# A minibinder against a Vibrio HTH hxlR-type protein

The starting design is a helical minibinder of 93 residues. It lays helix 2 across a patch of helices, strands and loops on its target, an HTH hxlR-type domain-containing protein from Vibrio.

Target sequence: MDVNIKSPRIPINDTVALQQLERISTKWVTHILWHLDSSESARFGELQYSLNGISAKMLSHRLKMLEEIGWVWREQQPTIPVTVYYGLTKSGRVVANGLYRWIDHVVENEREPLLESN

Starting design: SELEEELRELERRITEVFLALVENKEMSPDDAIAFLLLFNAVYDSDSKEEVRANAEDLMEFLEELVKKYGGEERMREQKELHKEYIEVKLKAL

This is the structural model for those sequences.
């Protein structure tokens, strides 16, 4: 792979690219992926707690979407009461890694000393 | 404590009725998953404020399920068990 050459830009009307942009832009998706990448797996209530402000209805809807597109897996445990766990699939972890590279870049820039404020 | 024992008994009964609803196909699989998640939110709540917020979502959904799946069946029993669970959990916290 030649990383020194500028990659061709994906056309702005590429249907696959636009679909991915829509998926990532859906509220809470990036937050969910971030949490699940950092904690291996999580119970539904644990996820909701860590995503301050999300309702159970909204989280349920988002997790259903993420499962349908193949980015998360779901596992029911035969406990009393029945509990439900979520984690990242292989595809979901690829997406999460891309997000972390972006976040790492932003955080590093904000942590560097600045000689001027504005 | 006696409240904790009461909660465990309600959890057992809620689970039993839920599994019967699923086994007898008395609600869709999608509804069963949504129901589990909403109850898990209440179960995992650690404060009265969290219980009240999550219980509102759960009870609203259970009202929808009762309208959709039946008036005299296991679904109404499930709704009443969850009302009792919420009341006892609020007392325990």
């Amino acid at each position: 792979m030649d990383v020194n050459i500028k990659s061709p830009r994906i056309p702005i009307n590429d249907t696959v690219a636009l679909q991915q942009l829509e998926r990532i832009s859906t509220k809470w998706v990036t937050h969910i992926l971030w949490h699940l990448d950092s904690s291996e797996s999580a119970r539904f209530g644990e996820l909701q707690y860590s995503l301050n402000g999300i309702s159970a209805k909204m989280l349920s809807h988002r997790l259903k979407m993420l499962e349908e597109i193949g980015w998360v897996w779901r596992e029911q445990q035969p406990t009393i009461p029945v509990t439900v766990y979520y984690g990242l699939t292989k595809s979901g972890r690829v997406v999460a890694n891309g997000l972390y590279r972006w976040i790492d870049h932003v955080v590093e820039n904000e942590r560097e000393p600045l000689l001027e404020s504005n | 404590s006696e409240l904790e024992e009461e909660l465990r008994e309600l959890e057992r009964r809620i689970t039993e009725v839920f599994l019967a609803l699923v086994e007898n196909k008395e609600m869709s699989p999608d509804d069963a998953i949504a129901f589990l998640l909403l109850f898990n939110a209440v179960y995992d709540s650690d404060s009265k404020e969290e219980v009240r917020a999550n219980a509102e979502d759960l009870m609203e959904f259970l009202e929808e399920l009762v309208k959709k799946y039946g008036g005299e069946e296991r679904m109404r029993e499930q709704k009443e068990l969850h009302k009792e669970y919420i009341e006892v959990k609020l007392k325990a916290l």

Helix 2 covers target F44, V84 and their neighbours. Helix 1 meets the target loop carrying I80 and P81, while helix 3 reaches target Q48, Y49 and K57. Every structure and binding outcome described here is computed rather than measured.

Each round makes one replacement in the current lead, the best design so far, which at first is the starting design.

## Contacts across the three helices

Problem 1. Binder L37, in helix 2, rests against target F44, S60, V84 and Y86. What does L37K do?

Solution. It underperforms badly in silico, with no reliable placement on the target. Lysine is probably too long for this pocket, and its charge would be costly to bury.

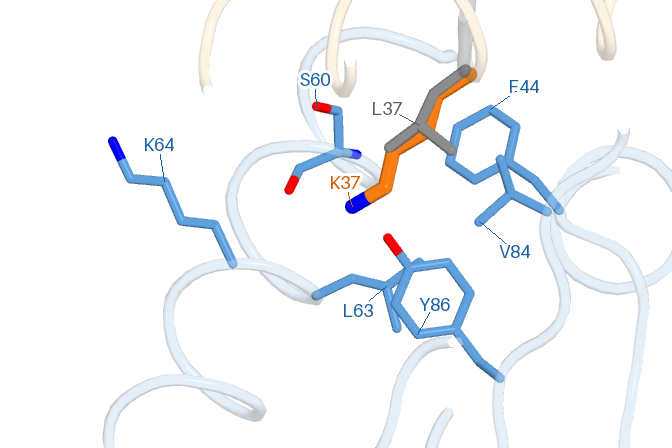
L37K is laid onto the lead's pose near target F44, S60, V84 and Y86, with the old side chain gray, the new one orange and target residues blue. These views use one predicted model apiece and draw its polar contacts as dashes; only those that persist from model to model count as bonds in the text.

Problem 2. Binder T15, in helix 1, touches target I80. How does the more hydrophobic T15L fare?

Solution. The variant is predicted to bind far worse, and its position is uncertain. The space beside the target loop may be too tight for leucine.

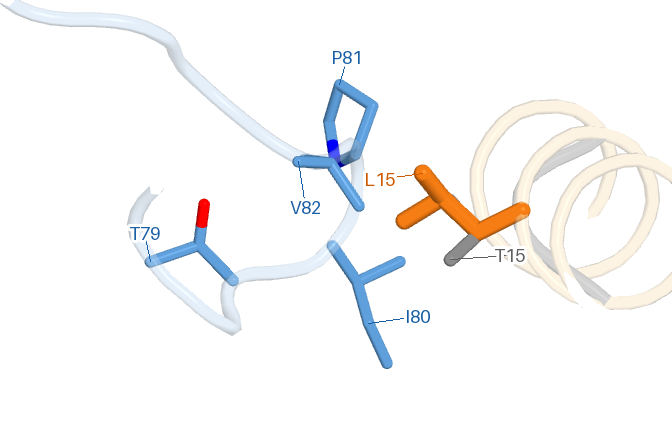
T15L is overlaid on the lead's pose beside target T79, I80, P81 and V82.

Problem 3. Binder N54, in helix 3, hydrogen bonds to target Q48. What follows from N54Y?

Solution. The replacement is predicted to diminish binding sharply, and no convincing complex forms. A bulky ring probably cannot reproduce the pairing of two amides.

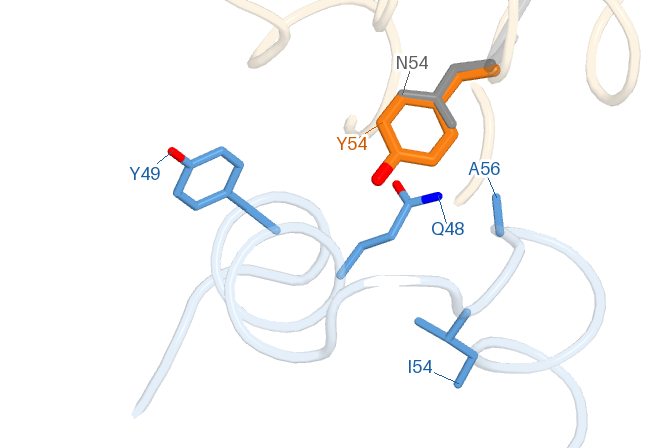
N54Y is superimposed on the lead's pose near target Q48, Y49 and A56.

## The face of helix 2

Problem 4. Binder D44 forms a salt bridge with target R43 and lies against target G45. What happens with D44N, similar in shape but neutral?

Solution. Predicted binding is far worse. There is no dependable pose to inspect, but the result suggests that the charge facing target R43 matters.

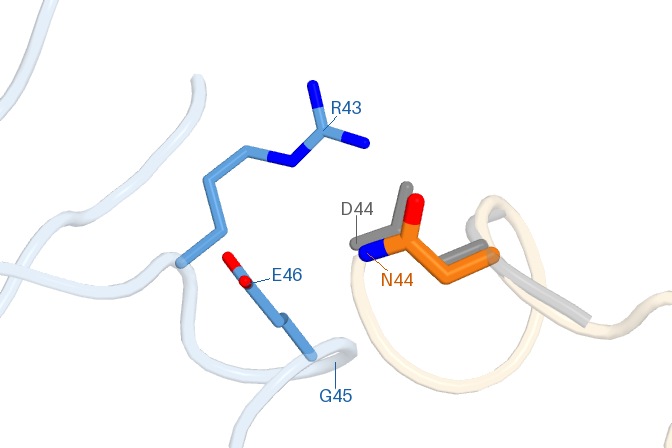
D44N is laid onto the lead's pose beside target R43, G45 and E46.

Problem 5. D44A trims the same binder residue, the partner of target R43 and G45, to a helix-friendly methyl group. How does it compare?

Solution. It underperforms the current lead by a wide margin in silico and finds no settled pose. Both replacements remove the carboxylate, which points to the salt bridge as the likely loss.

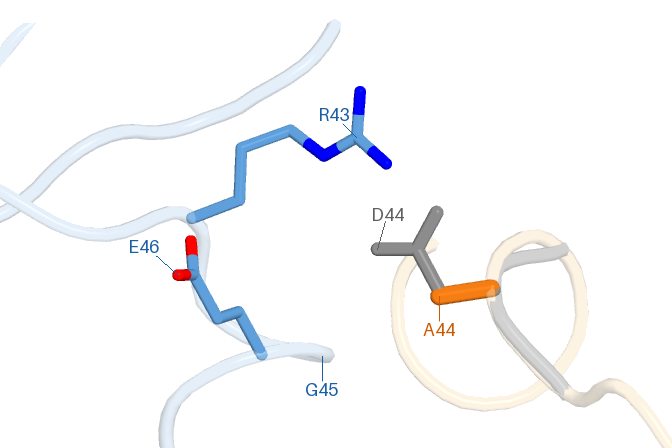
D44A is overlaid on the lead's pose with target R43, G45 and E46.

Problem 6. Binder L37 contacts the rings of target F44 and Y86, along with S60 and V84. What comes of adding another ring through L37Y?

Solution. This variant is predicted to bind much worse, and its modelled placement is unreliable. Tyrosine, like lysine, may reach farther than the pocket allows.

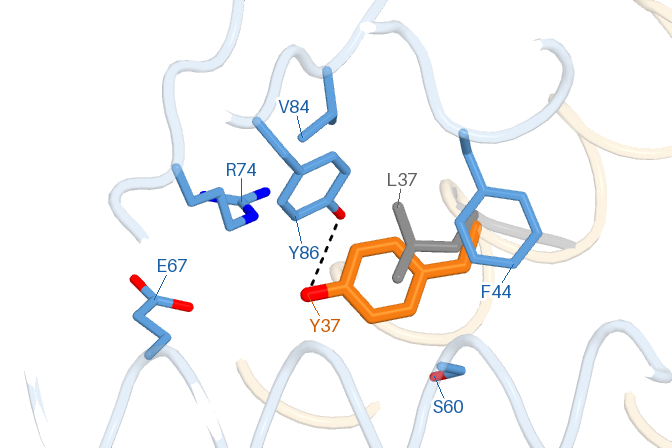
L37Y is shown among target F44, S60, R74, V84 and Y86.

Problem 7. Binder N40 hydrogen bonds to the backbone of target V82 and V84. What is the effect of N40A?

Solution. Computed binding diminishes steeply, leaving no trustworthy complex. Alanine's side chain cannot make those bonds, which probably hold helix 2 in register with the target strand.

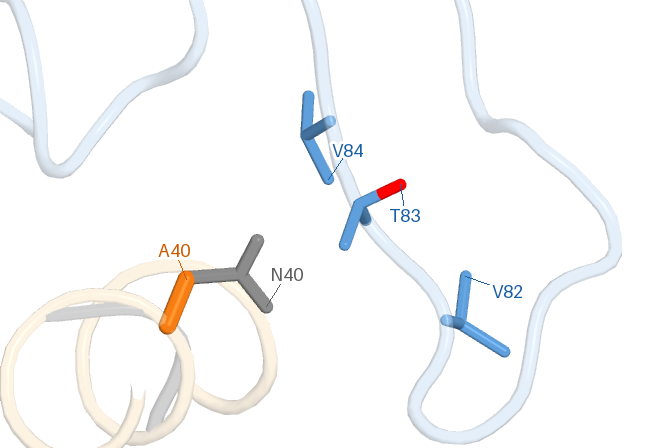
N40A is superimposed on the lead's pose beside target V82, T83 and V84.

Problem 8. Binder Y43 leans on target P81. What happens when Y43F removes its hydroxyl?

Solution. Predicted binding is about the same, so the current lead stays. F43 still meets target P81, suggesting that the ring supplies the useful contact. Elsewhere, the salt bridge between binder E60 and target K57 disappears at no evident cost.

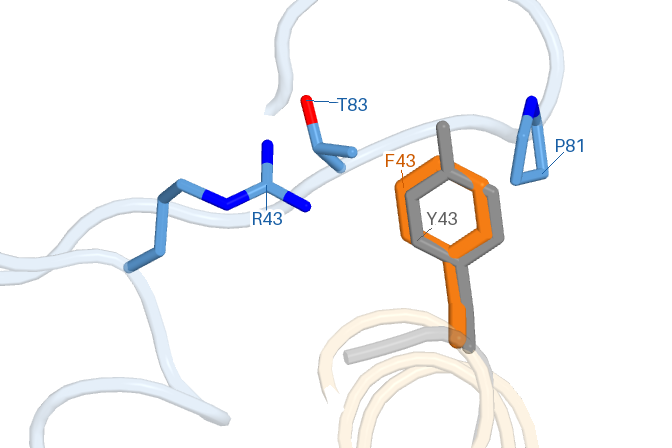
Y43F appears with target R43, P81 and T83.

Problem 9. N40T puts a different polar group where binder N40 bonds to the backbone of target V82 and V84. How does it do?

Solution. It heavily underperforms in silico, without a well-defined pose. An amide can donate and accept hydrogen bonds through separate atoms, a geometry that the shorter threonine probably cannot match.

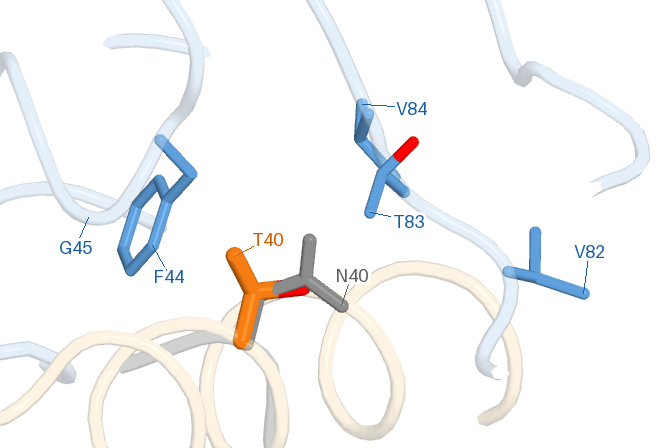
N40T is laid onto the lead's pose near target F44, V82, T83 and V84.

Problem 10. Binder F39 presses against target P81. What does F39V change?

Solution. It is predicted to diminish binding greatly, and the docking becomes uncertain. Aromatic rings sit well against proline, and valine may be too short to reach it.

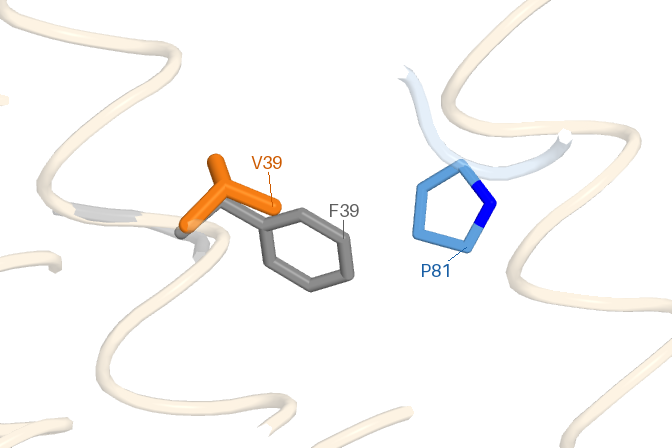
F39V is overlaid on the lead's pose next to target P81.

## Polar side chains in the helices and loop

Problem 11. Binder N54 makes its hydrogen bond with target Q48. How does the smaller, still polar N54S fare?

Solution. The variant is expected to bind far worse, and no clear arrangement emerges. Taken with N54Y, this suggests that the site depends on asparagine's reach and bonding geometry.

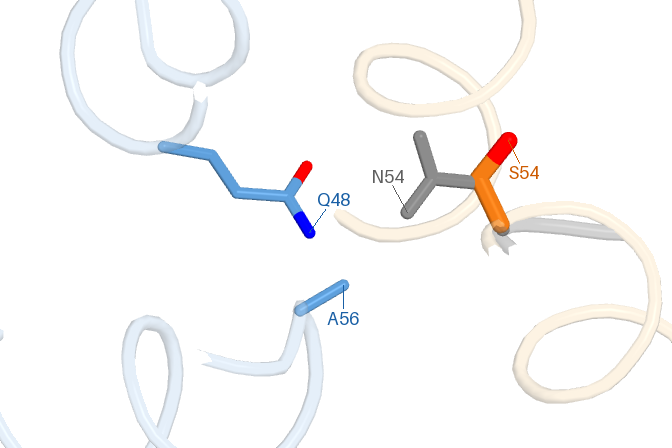
N54S is superimposed on the lead's pose with target Q48 and A56.

Problem 12. Binder E11, in helix 1, lies against target P81. What results from E11D, which keeps the charge?

Solution. In silico it underperforms severely and lacks a credible pose. The methylene group that aspartate lacks may be needed to touch the proline, and aspartate also suits helices less well.

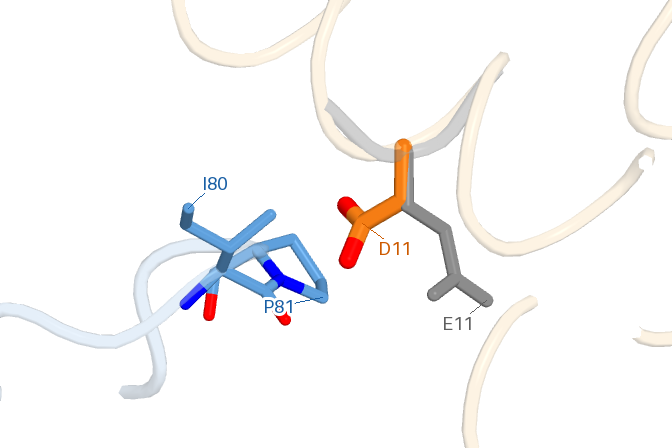
E11D is laid onto the lead's pose beside target I80 and P81.

Problem 13. Binder N40 bonds to the main chain of target V82 and V84, both hydrophobic residues. What does N40L do?

Solution. Binding is predicted to be much worse, with the placement unresolved. Leucine has roughly asparagine's size, so together with N40A and N40T it implicates the amide itself.

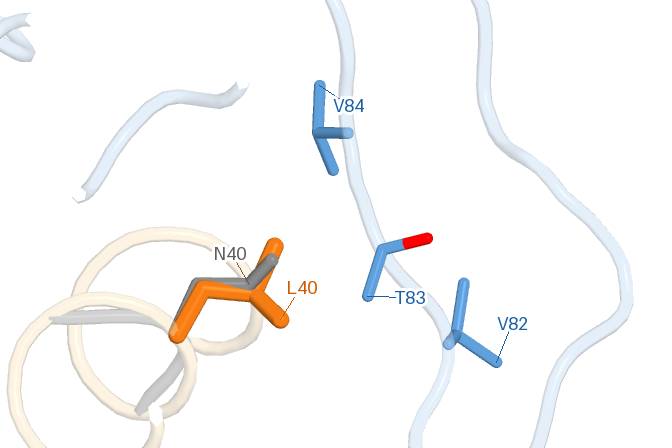
N40L is overlaid on the lead's pose near target V82, T83 and V84.

Problem 14. Binder D46, in the loop between helices 2 and 3, has no consistent contact with the target. What follows when D46R reverses its charge?

Solution. The replacement is predicted to boost binding, and the variant becomes the current lead. R46 now rests against target Y49. Arginine's length and flat guanidinium group suit an aromatic partner, which plausibly explains the gain.

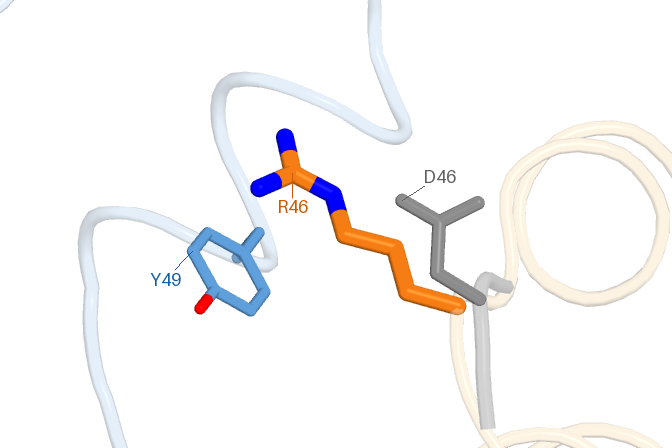
D46R is shown beside target Y49.

## Around target R74, S60 and K57

Problem 15. The current lead carries D46R, and its I33, in helix 2, lies against target R74. How does I33S compare?

Solution. It outperforms the current lead in silico and is carried forward. S33 hydrogen bonds to target R74, so a small polar group seems to suit this charged neighbour better than a hydrocarbon does.

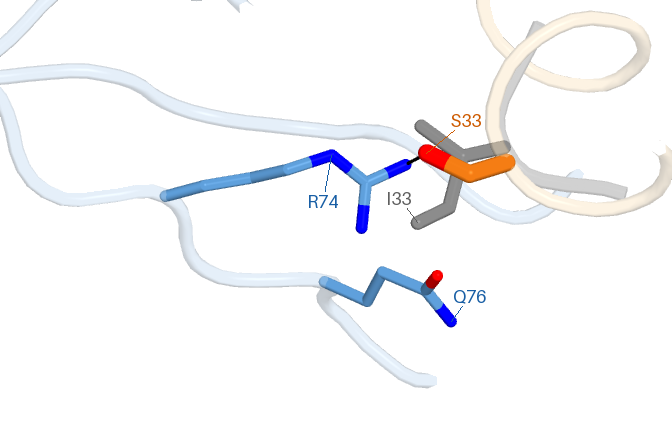
I33S appears with target R74 and Q76.

Problem 16. With D46R and I33S in place, binder L37 still touches target F44, S60, V84 and Y86. What is the effect of L37N?

Solution. The variant is predicted to bind better and takes over as the current lead. N37 gives up contact with target V84 but stays against F44, S60 and Y86, adding hydrogen bonds to S60 and Y86. Unlike lysine or tyrosine, asparagine is near leucine in size, so it probably satisfies the pocket's hydroxyl groups without crowding. Elsewhere, binder A41 regains a contact with target F44 seen in the starting design, and binder D57 gains a hydrogen bond to the backbone of target A56.

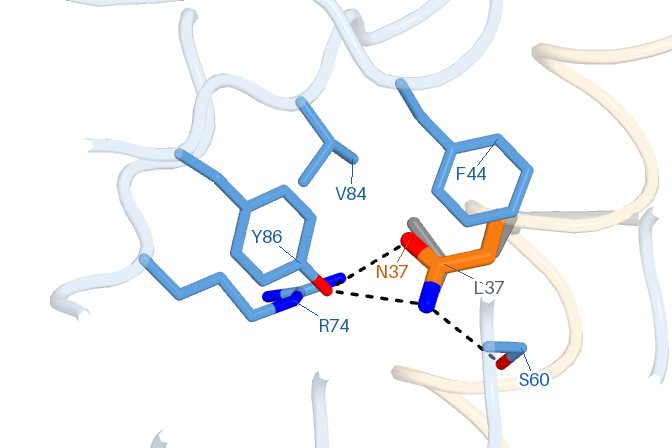
L37N is shown among target F44, S60, V84 and Y86.

Problem 17. Binder D57, in helix 3, touches target K57 and hydrogen bonds to the backbone of target A56 and K57. What does D57N do?

Solution. It is predicted to diminish binding drastically, so D57 stays. No reliable pose results. A carboxylate probably suits the backbone NH groups at the start of this target helix better than a neutral amide does.

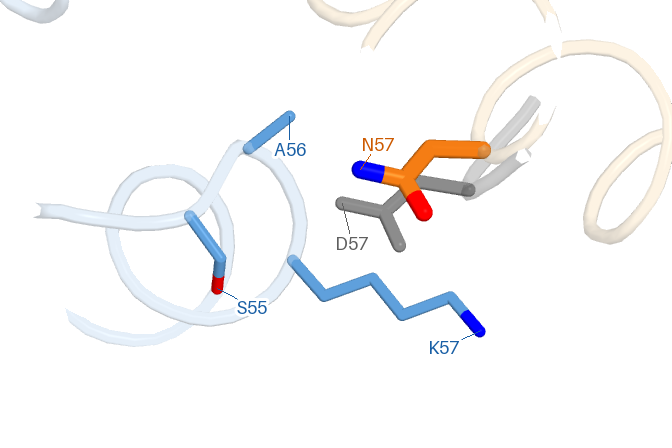
D57N appears beside target S55, A56 and K57.

## The assembled interface

The best design overall comes from round 16 and combines D46R, I33S and L37N. It far outperforms the starting design in silico, and its interface is predicted with confidence.

Final design: SELEEELRELERRITEVFLALVENKEMSPDDASAFLNLFNAVYDSRSKEEVRANAEDLMEFLEELVKKYGGEERMREQKELHKEYIEVKLKAL

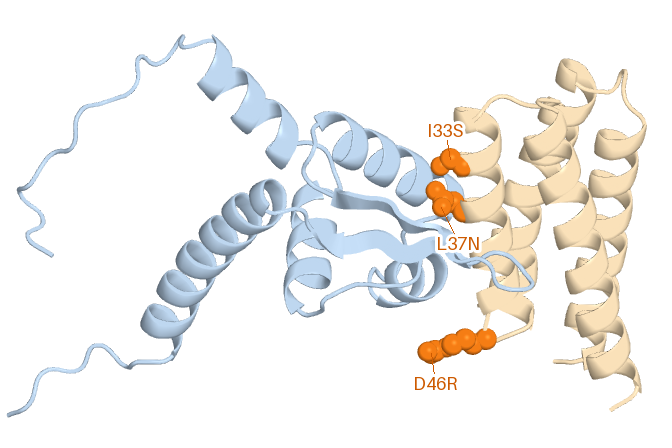
The whole final complex shows the target in pale blue and the binder in pale orange, with the side chains changed by D46R, I33S and L37N as orange spheres.

## What this target wants from a binder

The predictions favor a central helix with compact, well-placed polar groups. Binder N40 offers an amide to the backbone of target V82 and V84, binder N37 bonds to target S60 and Y86, and binder S33 bonds to target R74. Negative charge is preferred at binder D44, facing target R43, and at binder D57, facing the backbone of target A56 and K57.

Around target I80 and P81, the models favor close shape matching, with glutamate at binder position 11, a small residue such as threonine at 15, and aromatic rings at 39 and 43. The hydroxyl at 43 appears optional. Near target Q48 and Y49, they favor asparagine at binder position 54 and arginine at 46.

The binder changes to avoid, on these predictions, are long or bulky side chains at 15, 37 and 54, shorter ones at 11, 39 and 54, loss of the amide at 40, and loss of the charge at 44 or 57.